# Reading a nanobody interface with a PH domain, substitution by substitution

The target, a PH domain-containing protein: MQDCRVFSHNQLSGNLLRKFKNSNGWQKLWVVFTNFSLFFYKSHQDDYPLASLPLLGYSVTIPSDSENIHKDYVFKLHFKSHVYYFRSESEYSFERWMEVIRSATTSASRNQVPSRKETSPY

The starting nanobody: QVQLVESGGGLVQAGGSLRLSCAASGSTSRILMTGWYRQAPGKQRELVAAIMRSGRKYYADSVKGRFTLSRDNAKNTVYLQMNSLKPEDTAVYYCNVFLERDYWGQGTQVTVSS

Predicted complex (target, then binder):
């Protein structure tokens, strides 16, 4: 049933696959959404994130067919030149992640400063 | 690619009911989520209720038990039945669909007087 842990509408953790910058590889990460940001870990047992992504300014879309991503449950985070692709491994997880991330990207800004600067996963 | 037509807002006394409708037209076959947001003056837009393509529903804690979201797939229409309305439910209610991106209706005013 759960490939993610839901604490509230604005808090979620679970596995997502993040696309490598090359065309076909995906990195499985433990991802925590909290405080309008995503935090990326190698596993749920790690205390320290590899990277973080503040969502202020990002848009969430579904990749077009022309982007040649032949996987289910894919979404795209995009802000200016920053583009990241993620996918879930189930419809339930996909719907949960879409709900919290879209809510964060559509809310008016809050007075929150990310604790870590954005880092490339490549 | 998607047009949304909202209806059903208005003025109602506390304890009353309203039913909002949102009809979607255009390229609707791949809609992933449909729902309602609301925004009161001076406040942030908040998600009120949503229904996913799978049929799974979400309700904000402030409306659980009072609001019911339903979907008529043949008409591409969702309804928000709002019962036991309170003055704090006063807001502009926006229909939203997520297809390849978010699409928004024009908003409909709901005003609940005490």
């Amino acid at each position: 049933m759960q490939d993610c842990r839901v604490f509230s509408h604005n808090q979620l953790s679970g596995n997502l696959l993040r696309k490598f910058k090359n065309s076909n590889g995906w990195q499985k990460l433990w991802v925590v959404f909290t405080n309008f940001s995503l935090f990326f870990y190698k596993s749920h047992q790690d205390d320290y994130p590899l990277a973080s992504l503040p969502l202020l300014g990002y848009s969430v879309t579904i990749p077009s067919d022309s982007e040649n991503i032949h996987k289910d449950y894919v979404f795209k985070l995009h802000f200016k030149s920053h583009v990241y692709y993620f996918r879930s491994e189930s419809e339930y997880s996909f719907e949960r992640w879409m709900e919290v991330i879209r809510s964060a990207t559509t809310s008016a800004s809050r007075n929150q400063v990310p604790s870590r600067k954005e880092t490339s996963p490549y | 690619q998607v047009q949304l037509v909202e209806s059903g807002g208005g003025l109602v006394q506390a304890g009353g009911s309203l039913r909002l409708s949102c009809a979607a037209s255009g390229s609707t076959s791949r809609i992933l989520m449909t729902g309602w947001y609301r925004q009161a003056p001076g406040k942030q837009r908040e998600l009120v209720a949503a229904i996913m393509r799978s049929g799974r529903k979400y309700y904000a804690d402030s409306v659980k038990g009072r609001f019911t979201l339903s979907r008529d797939n043949a008409k591409n229409t969702v309804y928000l039945q709002m019962n036991s309305l309170k003055p704090e439910d006063t807001a502009v209610y926006y229909c939203n669909v997520f297809l390849e991106r978010d699409y928004w209706g024009q908003g409909t005013q709901v005003t609940v007087s005490s």

The site combines a helical face of the target, carrying Glu95, Glu99 and Arg102 beside nonpolar Phe94 and Met98, with a strand and loop running from Val60 to Asp65.

Residues belong to the binder unless marked as the target's, and numbering is sequential along each chain, not an antibody scheme. All structures and binding effects here are computed estimates that experiments would have to confirm. Each trial alters the parent sequence, the best design so far.

## Trial 1

Met33 grazes target Glu99 and Arg102; Arg56 rests against target Tyr92 and Arg96 and salt-bridges Glu95. Histidine in place of Met33 and glutamate in place of Arg56 would impair recognition. True?

Result: True, predicted recognition is greatly impaired, and no reliable pose emerges. Glu56 may repel target Glu95, though either substitution could be responsible.

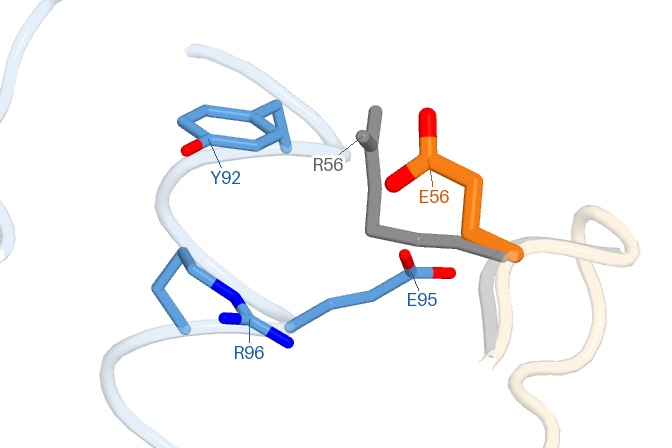
Glutamate (orange) in place of Arg56 (gray), overlaid on the parent pose, with target Tyr92, Glu95 and Arg96 (blue). Each close-up shows one of several predicted models, with close polar atoms joined by dashes; the discussion ignores those that don't recur across predictions.

## Trial 2

Met33 only brushes target Glu99 and Arg102. What does tryptophan in place of Met33 do to affinity?

Result: It reduces predicted affinity. The pose is uncertain, but the large indole ring may not fit.

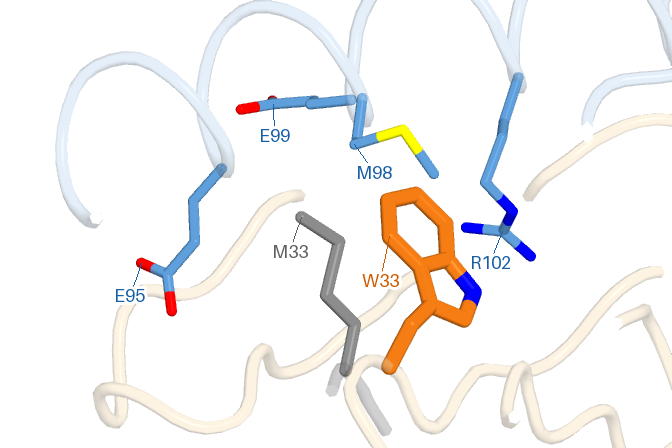
Tryptophan in place of Met33, with target Glu95, Met98, Glu99 and Arg102.

## Trial 3

Arg53 skims target Glu95, while Phe98 lies against target Val60, Ile62, Met98 and Arg102. Do lysine in place of Arg53 and tyrosine in place of Phe98 disrupt association?

Result: Yes, modelled association is severely disrupted, with no dependable pose. Burying tyrosine's hydroxyl in a largely nonpolar patch could be costly, but its effect is not isolated.

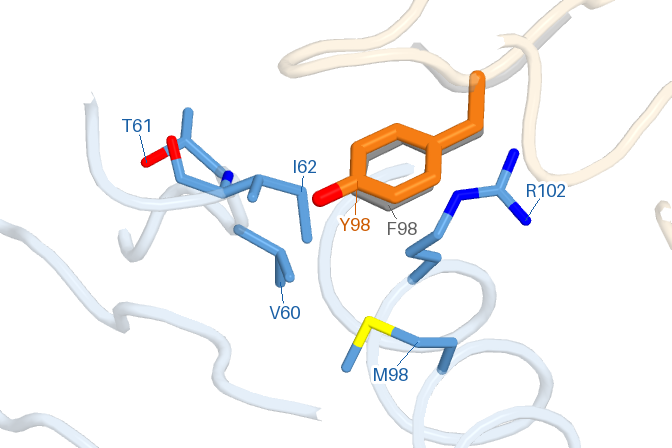
Tyrosine in place of Phe98, overlaid on the parent pose, with target Val60, Ile62, Met98 and Arg102.

## Trial 4

Tyr58 leans on target His9 and Glu99. With serine in place of Tyr58, how well does the nanobody bind?

Result: Better than before, by prediction. Ser58 hydrogen-bonds to target Glu99, while Gln44 stops packing against target Ala108. A smaller side chain may sit more comfortably here. This becomes the parent sequence.

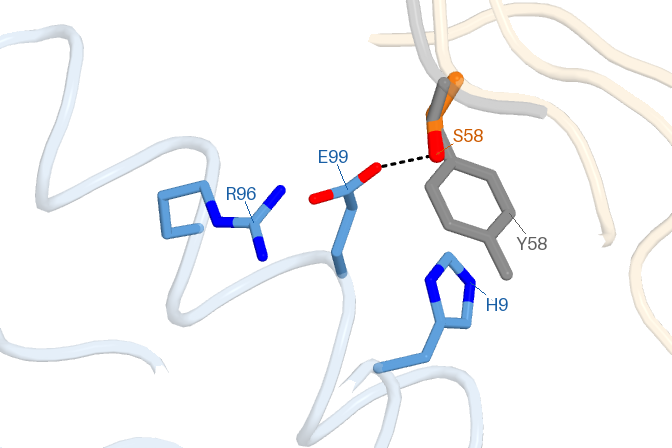
Serine in place of Tyr58, with target His9, Arg96 and Glu99.

## Trial 5

Arg56 now salt-bridges target Glu95 and Glu99, close to the target's like-charged Arg96; Asp102 pairs with target Arg102. Lysine in place of Arg56 and arginine in place of Asp102 would impair recognition. True?

Result: True, computed recognition falls sharply, and the binder cannot be placed confidently. The new arginine probably repels target Arg102, and lysine may not reproduce Arg56's forked hydrogen bonding.

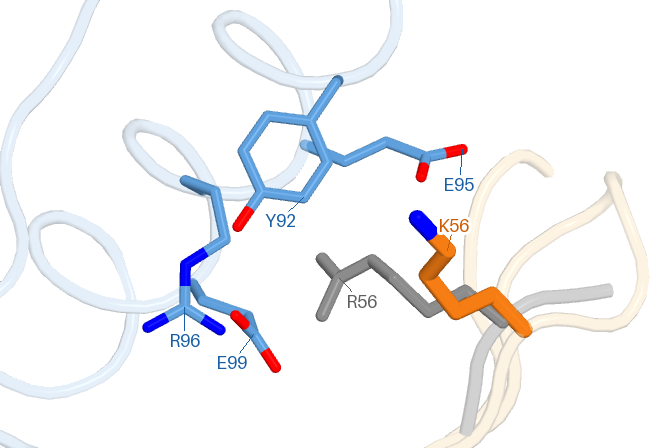
Lysine in place of Arg56, overlaid on the parent pose, with target Glu95, Arg96 and Glu99.

## Trial 6

Ser58 hydrogen-bonds to target Glu99. What does lysine in place of Ser58 do to affinity?

Result: It reduces expected affinity. Lys58 salt-bridges target Glu99 and Met33 meets target Arg102, but Trp104 loses target Thr106. The new charge pair may not repay the cost of shedding water and immobilizing lysine.

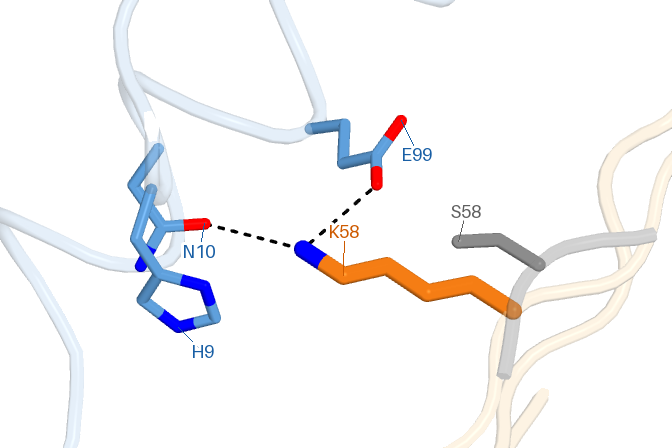
Lysine in place of Ser58, with target His9, Asn10 and Glu99.

## Trial 7

Ser54 hydrogen-bonds to target Glu95, and Arg56 pairs with target Glu95 and Glu99. Do lysine in place of Ser54 and aspartate in place of Arg56 disrupt association?

Result: Yes, predicted association is badly disrupted, leaving no trustworthy pose. Aspartate facing two glutamates is a plausible cause.

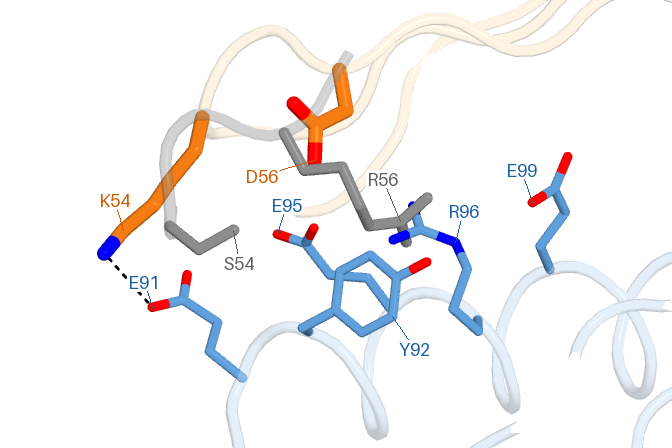
Aspartate in place of Arg56 and lysine in place of Ser54, with target Glu91, Glu95 and Glu99.

## Trial 8

Met33 now contacts target Glu95 and Met98, Phe98 covers the patch around target Ile62, and Glu100 bonds to that isoleucine backbone to backbone. With serine in place of Met33, leucine in place of Phe98 and aspartate in place of Glu100, how well does the nanobody bind?

Result: Far less well, by prediction, with the pose unresolved. Shrinking three side chains together may remove too much packing.

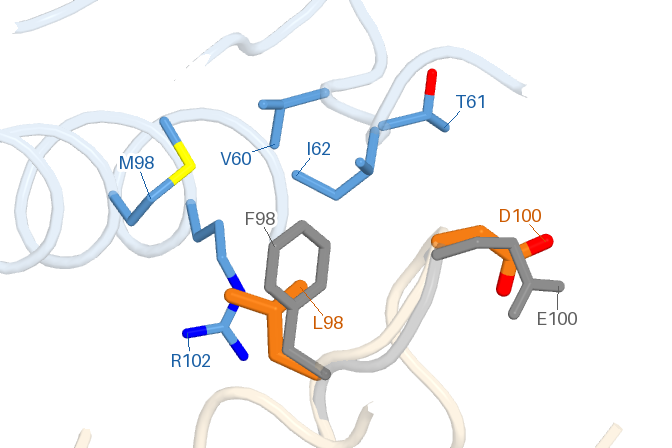
Leucine in place of Phe98 and aspartate in place of Glu100, overlaid on the parent pose, with target Ile62, Met98 and Arg102.

## Trial 9

Leu32 touches target Ile62 and Phe94, Arg53 grazes target Glu95, and Arg56 bridges target Glu95 and Glu99. Isoleucine in place of both Leu32 and Arg53, with serine in place of Arg56, would impair recognition. True?

Result: True, modelled recognition is much poorer, without a credible pose. Removing two positive charges near the target's glutamates may explain it.

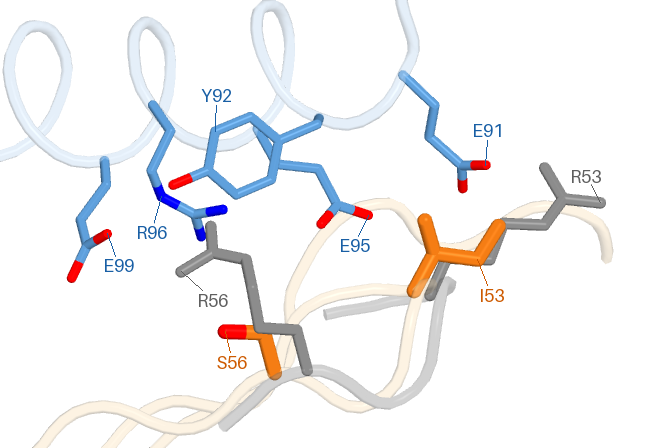
Serine in place of Arg56 and isoleucine in place of Arg53, with target Glu91, Glu95 and Glu99.

## Trial 10

Met52 lies against target Glu95 and Glu99, the salt-bridge partners of Arg56. What do lysine in place of Met52 and threonine in place of Arg56 do to affinity?

Result: They greatly reduce computed affinity, and placement is uncertain. A positive charge at position 52 apparently cannot stand in for Arg56.

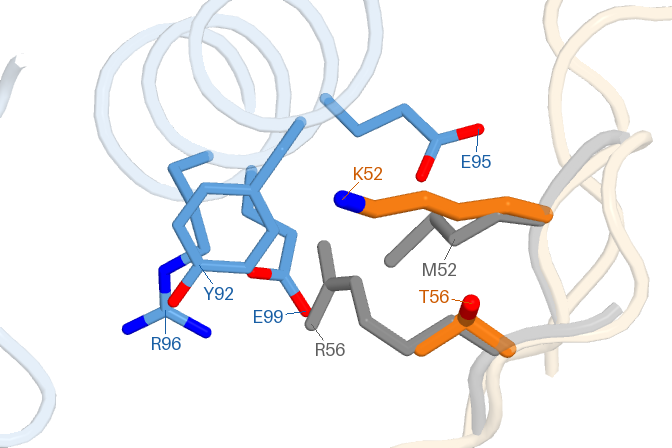
Lysine in place of Met52 and threonine in place of Arg56, overlaid on the parent pose, with target Glu95 and Glu99.

## Trial 11

Met33 contacts target Glu95 and Met98; Phe98 covers target Val60, Ile62, Met98 and Arg102. Do serine in place of Met33 and leucine in place of Phe98 disrupt association?

Result: Yes, predicted association is disrupted. The pose shifts, Ser33 finds no steady partner, and Leu98 meets target Thr61 and Arg102. Met52 loses target Glu99, Trp104 loses target Thr106, and Glu100 loses its backbone bond to target Ile62. The setback is milder than in trial 8, suggesting that Asp100 added harm there.

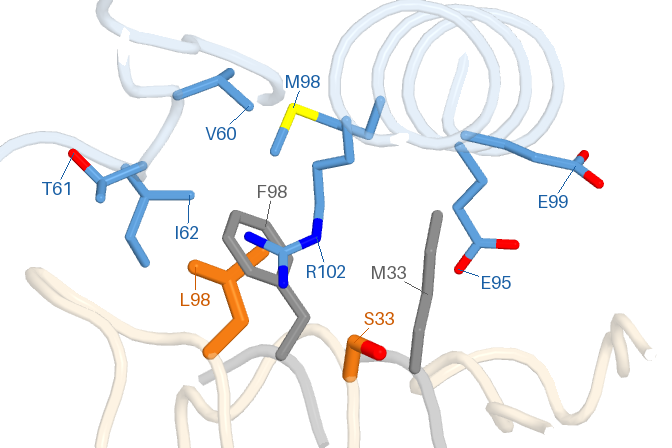
Leucine in place of Phe98 and serine in place of Met33, with target Thr61, Glu95, Met98 and Arg102.

## Trial 12

Phe98 covers that same patch, while Leu99 hardly reaches target Ile62. With leucine in place of Phe98 and glycine in place of Leu99, how well does the nanobody bind?

Result: Better, by prediction. Leu98 rests on target Thr61 and Arg102, and Gly99 bonds to target Ile62 backbone to backbone. Arg30 gains packing with target Ile62, a hydrogen bond to target Pro63's backbone and a salt bridge to target Asp65, although Met33's packing and Ser58's hydrogen bond disappear. Glycine may let the CDR3 loop settle closer, but it is not tested alone. Both substitutions carry forward.

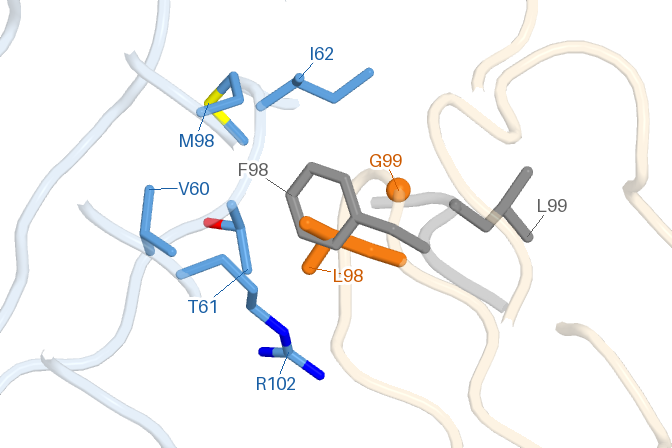
Leucine in place of Phe98 and glycine in place of Leu99, with target Thr61, Ile62 and Arg102.

## Trial 13

Leu32 now contacts target Phe94 and Met98, Met52 touches target Glu95, and Ser58 grazes target Glu99. Phenylalanine in place of both Leu32 and Met52, with isoleucine in place of Ser58, would impair recognition. True?

Result: Not true; predicted recognition improves. Phe32 spans target Ile62, Phe94, Glu95 and Met98, Phe52 lies on target Glu95, and Ile58 on target Glu99. Tyr37 gains target Thr106, while Arg30 and Glu100 stop packing against target Ile62. Broader nonpolar coverage of the helix probably helps. All three substitutions enter the parent sequence.

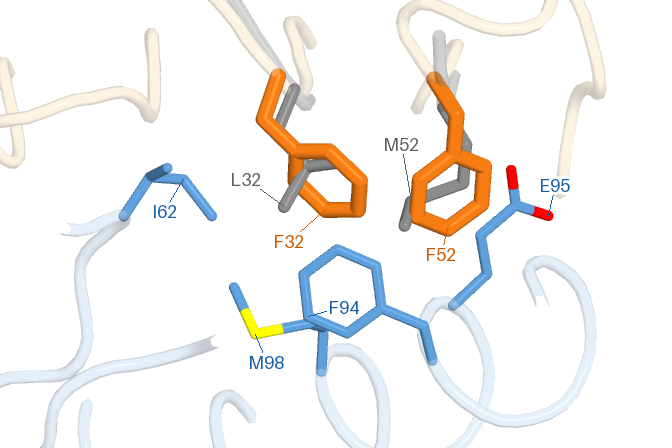
Phenylalanine in place of Leu32 and Met52, with target Ile62, Phe94, Glu95 and Met98.

## Trial 14

Gly99 bonds to target Ile62, Glu100 rests on target Ser64, and Arg101 brushes target Thr61. What do arginine in place of Gly99, phenylalanine in place of Glu100 and glutamate in place of Arg101 do to affinity?

Result: They reduce modelled affinity. Arg99 keeps the backbone bond, Phe100 contacts target Pro63 and Ser64, and Glu101 stays peripheral. Arg30 loses its bond to target Pro63, perhaps because the bulkier loop crowds it.

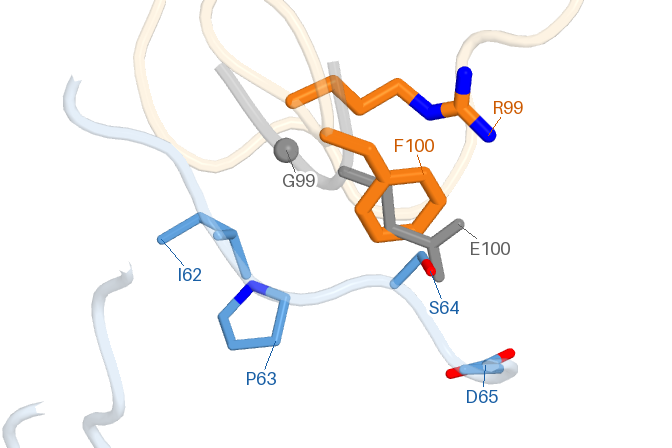
Phenylalanine in place of Glu100 and arginine in place of Gly99, with target Ile62, Pro63 and Ser64.

## Trial 15

Ser54 and Asn96 hydrogen-bond to target Glu95 and Arg102 respectively; Ile58 touches target Glu99. Do glycine in place of Ser54, threonine in place of Ile58 and aspartate in place of Asn96 disrupt association?

Result: No, computed association is about unchanged. Gly54 has no steady contact, Thr58 hydrogen-bonds to target Glu99, and Asp96 salt-bridges target Arg102. Arg53 and Arg56 gain bridges to target Glu91 and Glu99 respectively. Gains and losses may cancel, and the parent sequence stays.

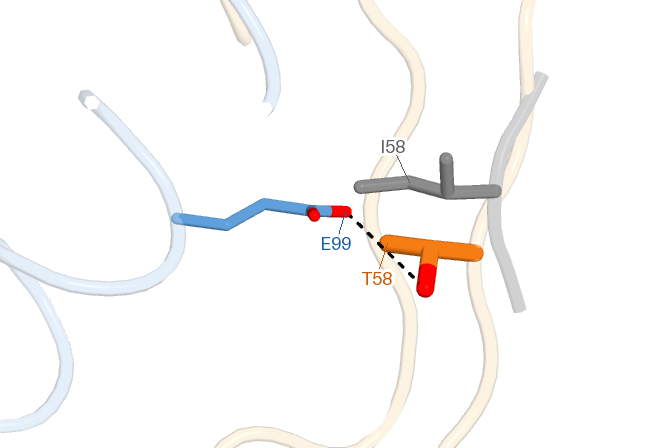
Threonine in place of Ile58, with target Glu99.

## Trial 16

Arg56 lies against target Tyr92 and salt-bridges target Glu95; Glu100 touches target Ser64. With methionine in place of Arg56 and histidine in place of Glu100, how well does the nanobody bind?

Result: Far less well, by prediction. Met56 touches target Glu95 without pairing charges, His100 keeps target Ser64, and Arg30 loses its bond to target Pro63. The missing salt bridge is the likeliest cause.

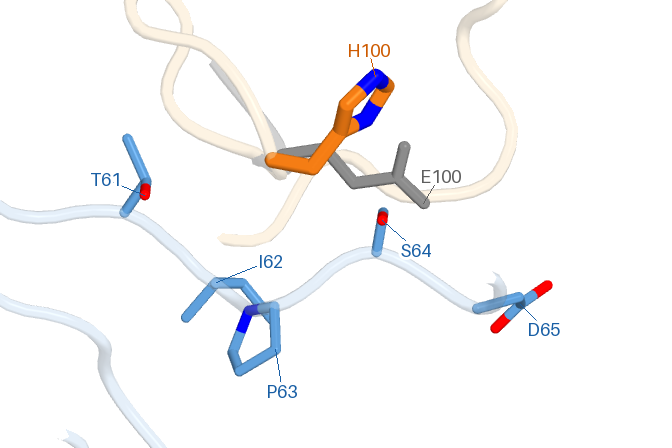
Histidine in place of Glu100, with target Ile62, Pro63 and Ser64.

## Trial 17

Phe32 spans target Ile62, Phe94, Glu95 and Met98, Ser54 bonds to target Glu95, and Glu100 touches target Ser64. Tyrosine in place of Phe32, lysine in place of Ser54 and histidine in place of Glu100 would impair recognition. True?

Result: Not true; predicted recognition holds roughly steady, and the parent sequence stays. Tyr32 keeps most of the packing, Lys54 meets target Glu91, and His100 bonds to the backbone of target Ile62 and Pro63. Arg45 gains a bond to target Thr106 as Arg30 loses its bond to target Pro63. Tolerance of His100 here points to Met56 as the problem in trial 16.

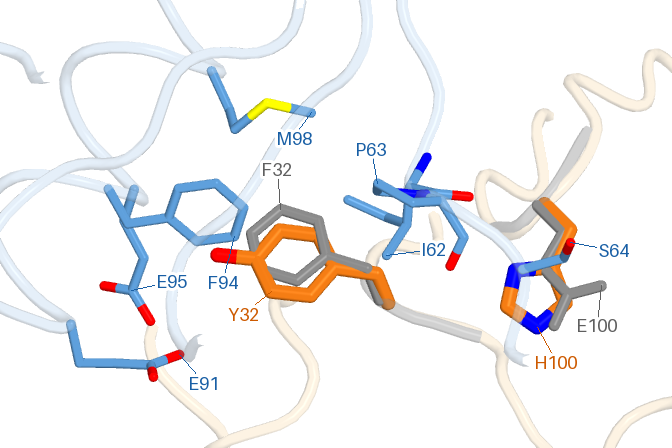
Tyrosine in place of Phe32 and histidine in place of Glu100, with target Ile62, Pro63, Phe94 and Met98.

## Trial 18

Gly99 bonds to target Ile62, and Glu100 rests on target Ser64. What do valine in place of Gly99 and tyrosine in place of Glu100 do to affinity?

Result: They reduce expected affinity. Both contacts persist, and Tyr100's backbone bonds to target Thr61, but Arg30 loses its bond to target Pro63 and Trp104 leaves target Thr106. Added bulk may again unsettle the fit.

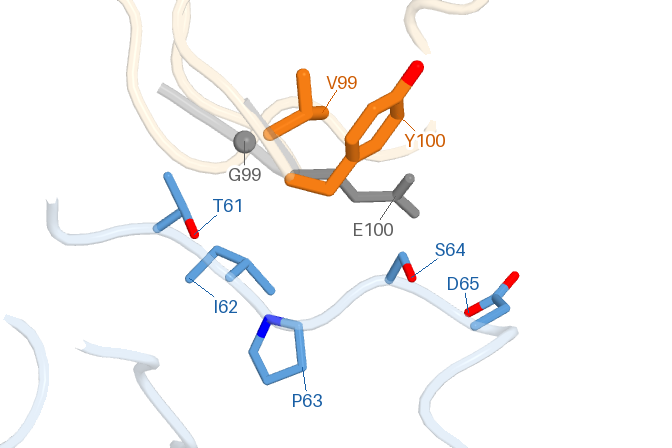
Tyrosine in place of Glu100 and valine in place of Gly99, with target Thr61, Ile62 and Ser64.

## Trial 19

Phe52 contacts target Glu95, Leu98 lies on target Thr61, Met98 and Arg102, and Glu100 touches target Ser64. Do arginine in place of Phe52, aspartate in place of Leu98 and leucine in place of Glu100 disrupt association?

Result: Yes, modelled association is severely disrupted, and no reliable pose remains. Burying aspartate beside target Met98 may be costly, though the other substitutions could contribute.

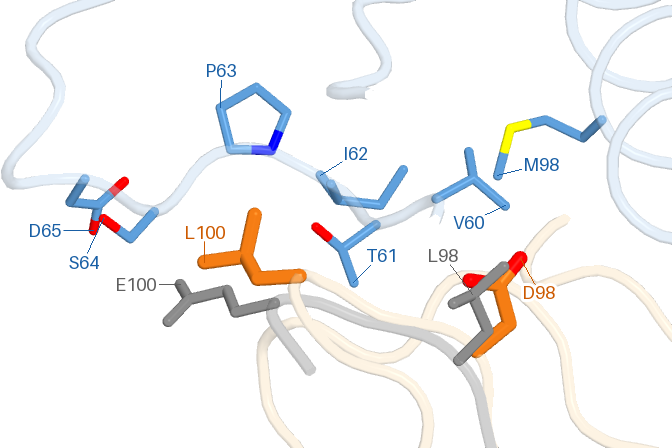
Aspartate in place of Leu98 and leucine in place of Glu100, overlaid on the parent pose, with target Thr61, Ser64 and Met98.

## What this target wants

The best design comes from trial 13. It carries Phe32, Phe52, Ile58, Leu98 and Gly99, has a confidently modelled interface, and is predicted to bind far better than the start.

Its sequence: QVQLVESGGGLVQAGGSLRLSCAASGSTSRIFMTGWYRQAPGKQRELVAAIFRSGRKIYADSVKGRFTLSRDNAKNTVYLQMNSLKPEDTAVYYCNVLGERDYWGQGTQVTVSS

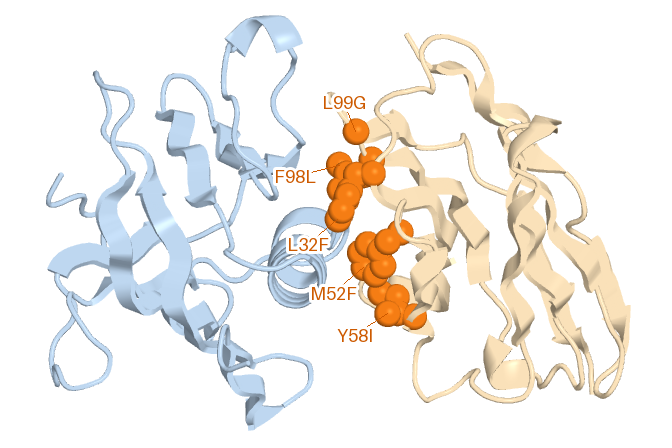
The final complex, with the target pale blue, the binder pale orange and side chains that differ from the start as orange spheres.

The predictions favor arginine at position 56, facing target Glu95. Every variant replacing it fares far worse, although each also carries other substitutions. They favor an aromatic ring at 32 over target Ile62, Phe94 and Met98, together with nonpolar packing from Phe52, Ile58 and Leu98. Tyr37, Asn96 and Asp102 supply polar partners for target Arg102, and Trp104 rests on target Thr106. Along the target's loop, the favored arrangement has Gly99, introduced with Leu98, against the backbone of target Ile62, and Arg30 reaching target Pro63 and Asp65. Position 54 appears more forgiving.

The predictions disfavor tryptophan at 33 and lysine at 58. Combined substitutions also argue against negative charge at 56 or 98, positive charge at 102, and bulky residues at both 99 and 100. An extra salt bridge does not by itself ensure better predicted binding, so weigh it against the contacts it displaces.